# Minibinder design against an ACT domain-containing protein from Methanonatronarchaeia

Target sequence: MKLVKQVSVFLKNQPGELARLFKEIDDGGIDVSAFEIAEAGDFGVIRLITPEPERLKQKLGASDYTVSEVRVISINSGDVSRASAILGRSDINIEYAYSACHIDGENRVIMKVDDPEAGLNAIKK

Starting binder: NNYSKKDIKSVIKMAERFAKKNGFDFDASKPLEEIVKQLEEIEKKLKVKSEYLEFYILYLKKALQ

Folding the sequences together gives this model.
């Protein structure tokens, strides 16, 4: 388990906009390991995990997307029950979570928590 | 193009709803630069970070460029 950077993209909620986003990513030769869509009306947030978060952020920023980065915890899916219990006892809130697959066959879960460093330290014990 | 006049209006309306739900004054009739300043002041007053408020500010700042 480790801290990773998530790239978040503010994207129009209209037909074809996700496909346009992924075409930009594919044109840059950047792999996406996981993503999710957090819908919020006319715009939503696309949350992306990649081996190359700095390249992705730079590529999308240059294409006039509004992007940011967030530190998140990456854990094996088999650890989710234990990690969530530890975070709860540590008074660390889980704001959202989603699944990811790795090329090496490991299933990961991405967790945004209110204190990433404290959360990772708690789970590692 | 992510910064049409229609898109900017939509984001301002989302920001206005956010401000109202959180109990803040917000004047959407002001110029865009002043709209951004209002949202930055709201961000300073919030005790909990908001991903969406951050994006409203970032988006509208890029729209000013």
């Amino acid at each position: 388990m480790k801290l990773v950077k998530q790239v978040s993209v503010f994207l129009k909620n209209q037909p074809g906009e996700l496909a346009r986003l992924f075409k930009e990513i594919d044109d840059g030769g950047i792999d996406v390991s996981a993503f999710e869509i957090a819908e919020a009306g006319d715009f939503g947030v696309i949350r992306l995990i990649t081996p190359e978060p700095e390249r992705l952020k730079q590529k999308l920023g240059a294409s006039d997307y509004t992007v940011s980065e967030v530190r998140v915890i990456s854990i094996n899916s088999g650890d989710v029950s234990r990690a969530s219990a530890i975070l709860g006892r540590s008074d660390i809130n889980i704001e959202y979570a989603y699944s990811a697959c790795h090329i090496d066959g490991e299933n990961r879960v991405i967790m945004k928590v209110d204190d990433p460093e404290a959360g990772l330290n708690a789970i590692k014990k | 193009n992510n910064y049409s006049k229609k898109d900017i209006k939509s984001v301002i309306k989302m920001a206005e709803r956010f401000a109202k739900k959180n109990g803040f004054d917000f004047d959407a009739s002001k110029p865009l630069e002043e709209i951004v300043k209002q949202l930055e002041e709201i961000e300073k007053k919030l005790k909990v970070k908001s991903e969406y408020l951050e994006f409203y500010i970032l988006y509208l700042k890029k729209a000013l460029q």

All structures and binding effects here are computed with a model, not measured.

## 1. Binder positions 11 and 55

Changing valine 11 to phenylalanine and phenylalanine 55 to methionine makes predicted binding far weaker. In the starting design, Val11 on helix 1 touches target Phe10 and Phe43, while Phe55 on helix 3 covers target strand residues including Phe10, Val45 and Thr66. The mutant cannot be placed reliably on the target. Crowding at 11 is plausible, but either replacement could be responsible. The starting design remains the incumbent, the best so far.

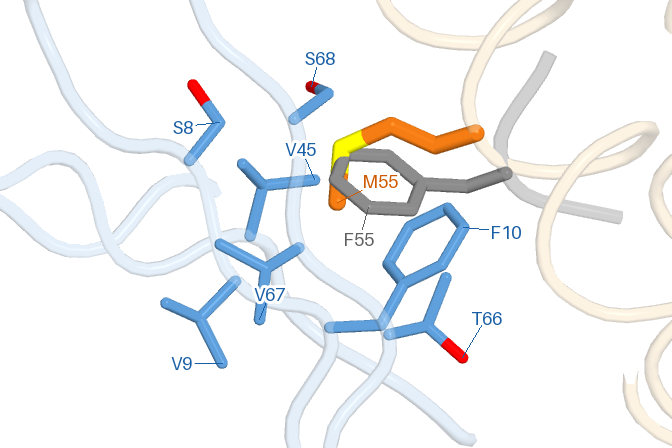
Phenylalanine 55 to methionine near target Phe10, Val45 and Thr66, with the old side chain gray, the new one orange and target residues blue. The close-ups each come from a single predicted structure, whose polar contacts are dashed; a bond that most other predictions lack is treated as absent in the text.

## 2. Binder positions 52 and 55

With tyrosine 52 to phenylalanine and phenylalanine 55 to glutamine, predicted binding is essentially unchanged. Losing its hydroxyl costs residue 52, on helix 3, a hydrogen bond to the backbone of target Ala38, though the ring still lies against Ala40 and Val45. Gln55 gives up much of the packing but hydrogen-bonds to target Ser68 and the Ser8 backbone, which may compensate. The incumbent stays.

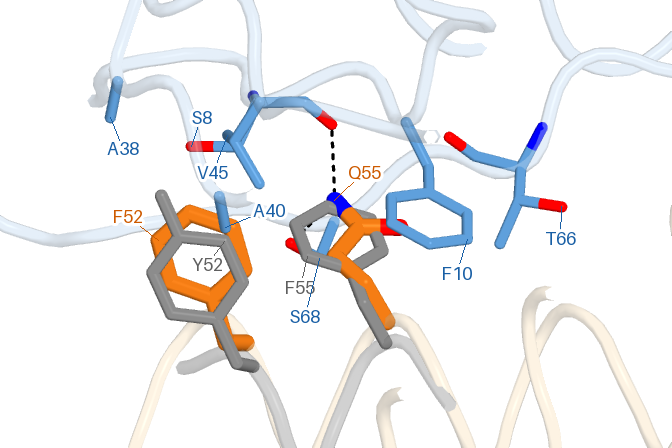
Phenylalanine 55 to glutamine and tyrosine 52 to phenylalanine, with target Ser8, Phe10, Ala38, Val45 and Ser68.

## 3. Binder positions 7 and 51

Aspartate 7 to glutamate, together with glutamate 51 to asparagine, sharply reduces predicted binding. On helix 1, Glu7 keeps the salt bridge to target Lys12 but loses contact with Phe43. On helix 3, the shorter, neutral Asn51 only grazes target Val45 and Arg47, where glutamate made packing and a salt bridge, respectively. Losing that charge pair may matter, though the replacements are not tested separately. Neither is kept.

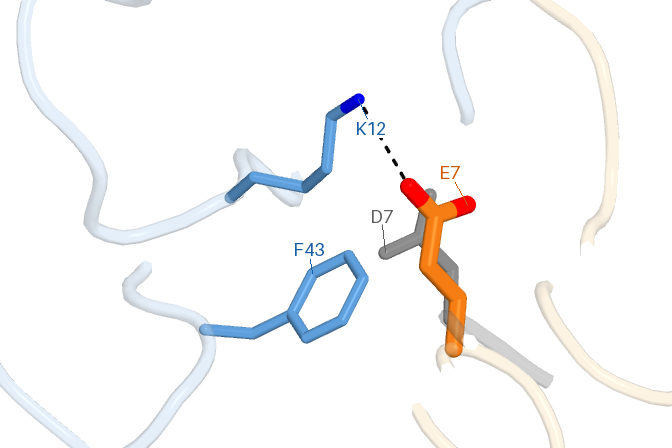
Aspartate 7 to glutamate beside target Lys12 and Phe43.

## 4. Binder positions 51 and 55

Predicted binding is much weaker after glutamate 51 to valine and phenylalanine 55 to lysine. The modelled complex is too uncertain to give new contacts. Valine cannot form a salt bridge with target Arg47, and lysine brings a charge to the largely nonpolar patch around target Phe10 and Val45, so both are plausible liabilities. The incumbent stands.

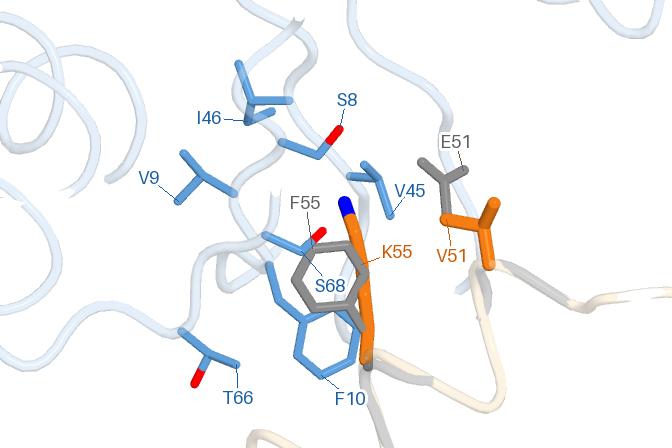
Phenylalanine 55 to lysine and glutamate 51 to valine, overlaid on the earlier design's pose, with target Ser8, Phe10, Val45 and Thr66.

## 5. Binder positions 55 and 59

This mutant carries phenylalanine 55 to tyrosine and tyrosine 59 to isoleucine, and its predicted binding is greatly reduced. No dependable binding arrangement emerges. Tyr59, on helix 3, rests against target Phe10 and Phe43 in the incumbent, and a shorter, branched isoleucine may not cover those rings. The added hydroxyl at 55 could also fit poorly. Both replacements are dropped.

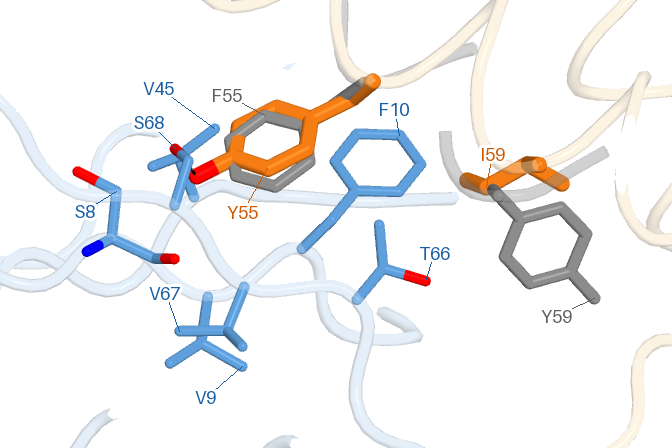
Phenylalanine 55 to tyrosine and tyrosine 59 to isoleucine, with target Phe10, Val45, Thr66 and Ser68.

## 6. Binder positions 11 and 59

Combining valine 11 with a replacement by tryptophan and tyrosine 59 to leucine leaves predicted binding far weaker. Again the model finds no convincing placement. Both original residues meet target Phe10 and Phe43, and moving bulk from one helix to the other may spoil the surface that fits around them. The incumbent is retained.

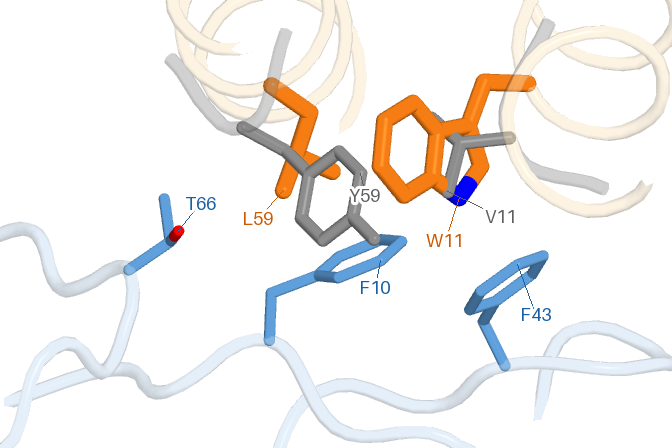
Tyrosine 59 to leucine and valine 11 to tryptophan near target Phe10, Phe43 and Thr66.

## 7. Binder positions 3 and 55

Tyrosine 3 to histidine and phenylalanine 55 to leucine improve predicted binding. In the N-terminal loop, His3 makes only faint contact with target Asp64, losing tyrosine's hydrogen bonds to that residue's backbone and to Thr66. Leu55 keeps target Phe10, Val45, Thr66 and Val67 while releasing Ser8, Val9 and Ser68. Binder Glu51 now hydrogen-bonds to target Gln6 and Ser8, perhaps helped by the extra room. Neither replacement can be credited alone, and both enter the new incumbent.

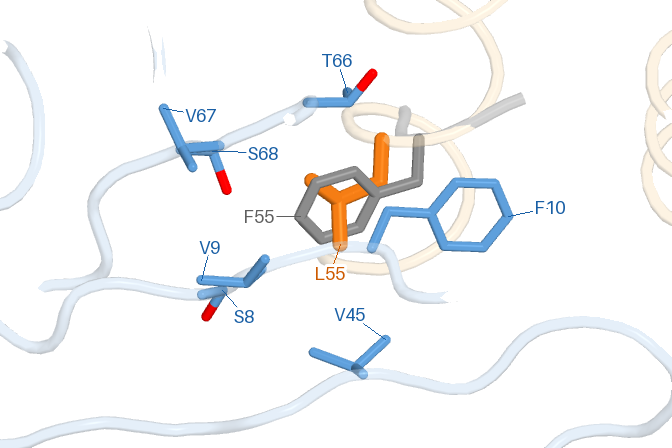
Phenylalanine 55 to leucine among target Ser8, Phe10, Val45, Thr66 and Val67.

## 8. Binder positions 10 and 14

Predicted binding is weaker with serine 10 to arginine and methionine 14 to phenylalanine, both on helix 1. Arg10 turns a hydrogen bond with target Asp42 into a salt bridge. Phe14 keeps target Phe43 but loses Ala40, and binder Tyr59 also loses Phe43. A rigid ring may suit this shared surface less well than flexible methionine, and an exposed salt bridge often adds little. The mutant is set aside.

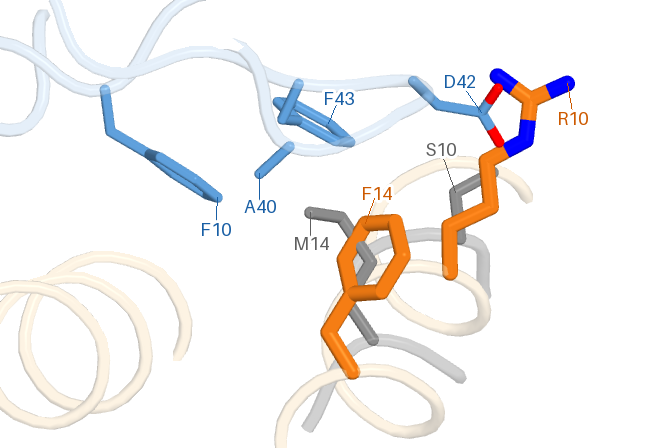
Methionine 14 to phenylalanine and serine 10 to arginine, with target Phe10, Ala40, Asp42 and Phe43.

## 9. Binder position 31

Proline 31 to serine leaves predicted binding about the same. Neither residue makes lasting contact with the target from this loop, which probably explains the indifference. The incumbent keeps proline.

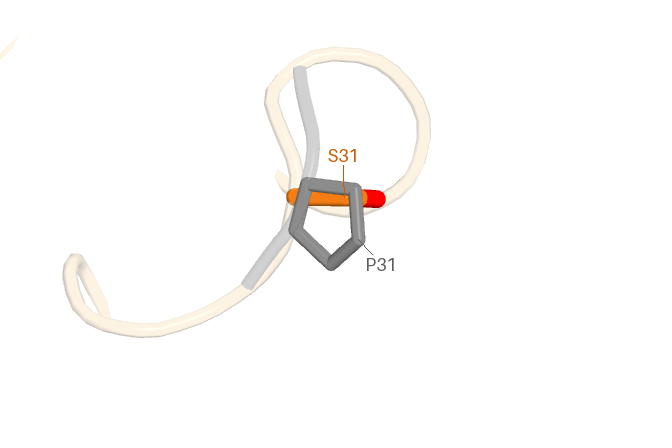
Proline 31 to serine, with no target residue near enough to draw.

## 10. Binder positions 2 and 48

Two loop replacements, asparagine 2 to glutamine and valine 48 to lysine, make predicted binding stronger. Asn2 hydrogen-bonds to the backbone of target Asp64. The longer Gln2 instead bonds to target Glu17 and the Lys12 backbone, and lies against Lys12 and Tyr65. Lys48 forms a salt bridge with target Asp114, which valine merely touches. Either better-matched side chain could contribute, and this mutant becomes the incumbent.

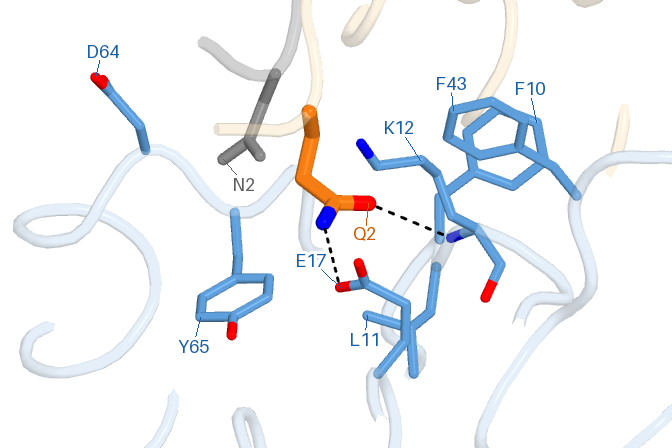
Asparagine 2 to glutamine with target Lys12, Glu17, Asp64 and Tyr65.

## 11. Binder positions 1 and 55

Asparagine 1 to threonine plus leucine 55 to lysine brings a large reduction in predicted binding. Residue 1 keeps its backbone hydrogen bond to target Lys12. Lys55 still touches target Phe10 and hydrogen-bonds to Ser68, but loses Val45, Thr66 and Val67. Since neutral glutamine is tolerated here in mutant 2, partly burying a charge is the likelier problem than polarity itself. Neither replacement is carried forward.

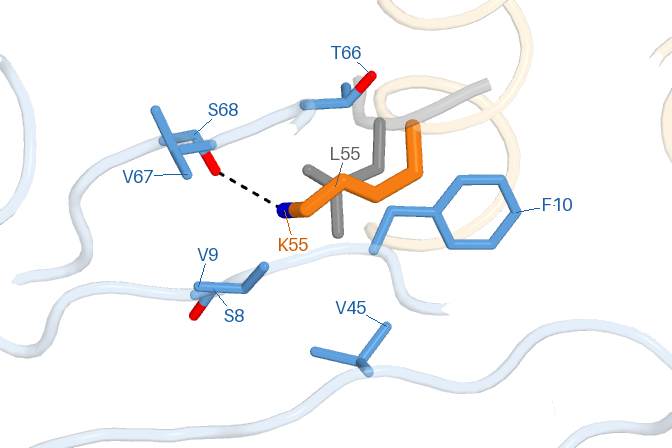
Leucine 55 to lysine near target Ser8, Phe10, Val45, Thr66 and Ser68.

## 12. Binder positions 52 and 55

After tyrosine 52 to phenylalanine and leucine 55 to phenylalanine, predicted binding is effectively unchanged. Phe52 adds contact with target Phe10 and Gly44, and Phe55 regains Ser8, Val9 and Ser68. Meanwhile, binder Glu51 loses its hydrogen bonds to target Gln6 and Ser8. The extra packing and lost bonds may cancel, and the incumbent stays.

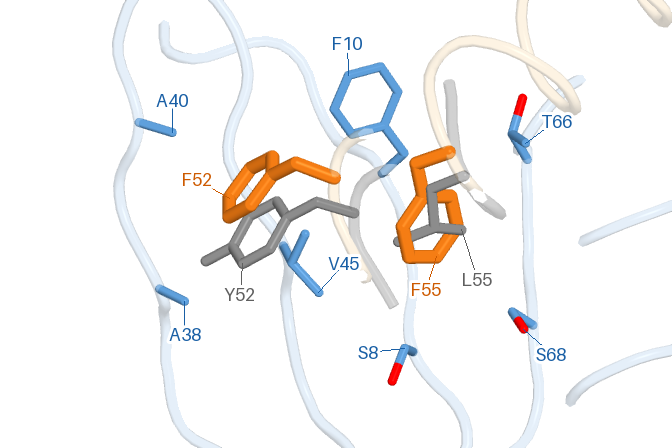
Leucine 55 to phenylalanine and tyrosine 52 to phenylalanine, with target Ser8, Phe10, Ala40, Val45 and Ser68.

## 13. Binder position 60

Leucine 60 to phenylalanine gives stronger predicted binding. Neither side chain at this helix 3 position touches the target consistently, so contacts do not explain the gain. The larger ring might steady the binder's own fold, but that is conjecture. Phe60 joins the incumbent.

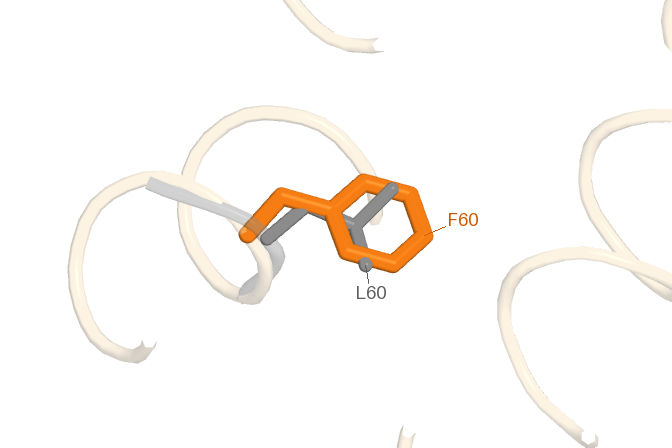
Leucine 60 to phenylalanine, too far from the target for any of its residues to appear.

## 14. Binder positions 2 and 52

Predicted binding is reduced by glutamine 2 to asparagine with tyrosine 52 to glutamate. Asn2 holds the hydrogen bonding to target Asp64 but no longer reaches Lys12, Glu17 or Tyr65. Glu52 has no persistent target contact, giving up tyrosine's packing against Ala40 and Val45 and its bond to the Ala38 backbone. Either loss could account for the result, and the incumbent stands.

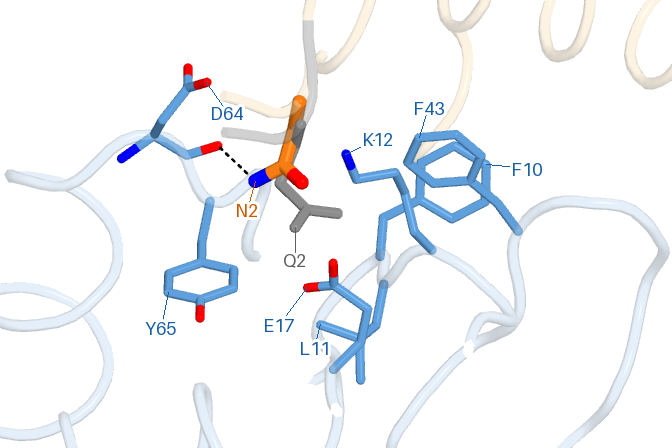
Glutamine 2 to asparagine with target Lys12, Glu17, Asp64 and Tyr65.

## 15. Binder positions 1 and 7

With asparagine 1 to histidine and aspartate 7 to tryptophan, predicted binding is weaker. His1 adds a backbone hydrogen bond to target Asp64. Trp7 spreads across target Lys12, Gln14, Asp42 and Phe43 but cannot make the Lys12 salt bridge, and binder Tyr52 loses its bond to target Ala38. A large ring may be a poor exchange for a charge on this mostly polar patch. Both replacements are discarded.

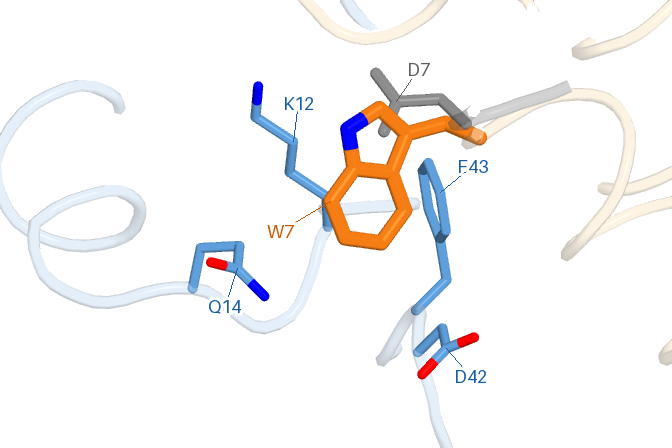
Aspartate 7 to tryptophan against target Lys12, Gln14, Asp42 and Phe43.

## 16. Binder position 11

Valine 11 to threonine reduces predicted binding. Threonine is similar in size but has a hydroxyl in place of a methyl, and it keeps target Phe10 while losing Phe43. Together with mutants 1 and 6, this suggests that the site needs a side chain both small and nonpolar. Valine stays.

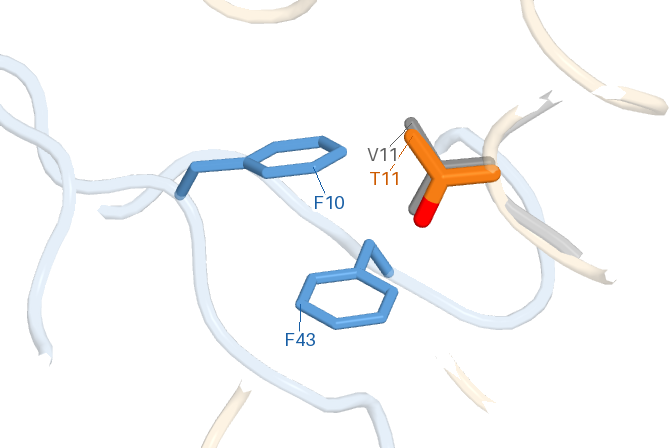
Valine 11 to threonine beside target Phe10 and Phe43.

## 17. Binder position 52

Tyrosine 52 to tryptophan makes no appreciable difference to predicted binding. Trp52 loses the hydrogen bond to the target Ala38 backbone but extends its packing beyond Ala40 and Val45 to Phe10, Ala38 and Gly44. This surface seems to accept various aromatic rings. The incumbent keeps tyrosine.

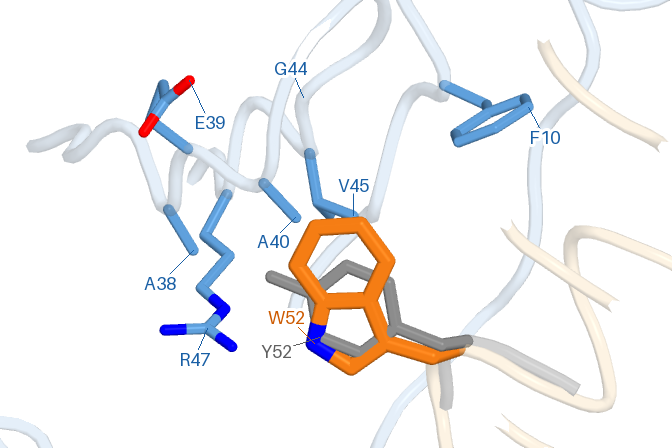
Tyrosine 52 to tryptophan with target Phe10, Ala38, Ala40, Gly44 and Val45.

## The final design and what the target favors

The best design overall is mutant 13, which carries Gln2, His3, Lys48, Leu55 and Phe60. Its modelled interface is confident, and its predicted binding is far stronger than the starting design's.

Final binder: NQHSKKDIKSVIKMAERFAKKNGFDFDASKPLEEIVKQLEEIEKKLKKKSEYLELYILYFKKALQ

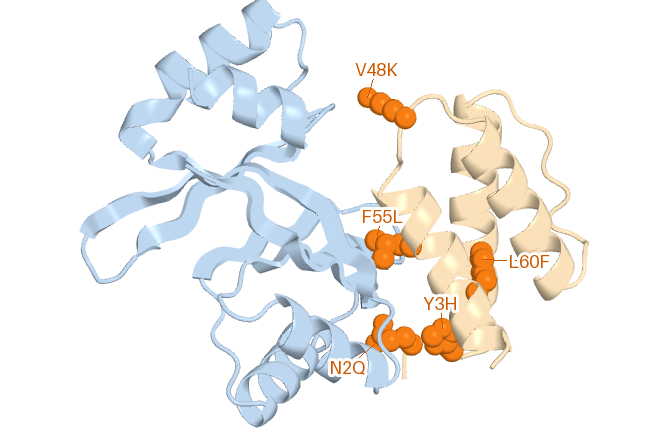
The final complex, with the target pale blue, the binder pale orange and side chains that differ from the start as orange spheres.

The predictions favor nonpolar cover for target Phe10, Phe43 and Val45, supplied by binder Val11, Met14, Tyr52, Leu55 and Tyr59. Position 11 appears to need a small nonpolar residue, and 52 an aromatic one. Position 55 accepts leucine, phenylalanine or, in one pairing, glutamine. Phe60 helps without a steady target contact.

Around this core, the predictions favor matched charges: binder Asp7 with target Lys12, binder Glu51 with target Arg47, and binder Lys48 with target Asp114. Binder Gln2 has the length to hydrogen-bond to target Lys12 and Glu17.

They disfavor bulk or polarity at binder position 11, a ring at 14, charge at 52 or 55, aliphatic residues at 59, and replacing Asp7 or Glu51. Apart from threonine at 11, these warnings rest on paired replacements, so each is tentative.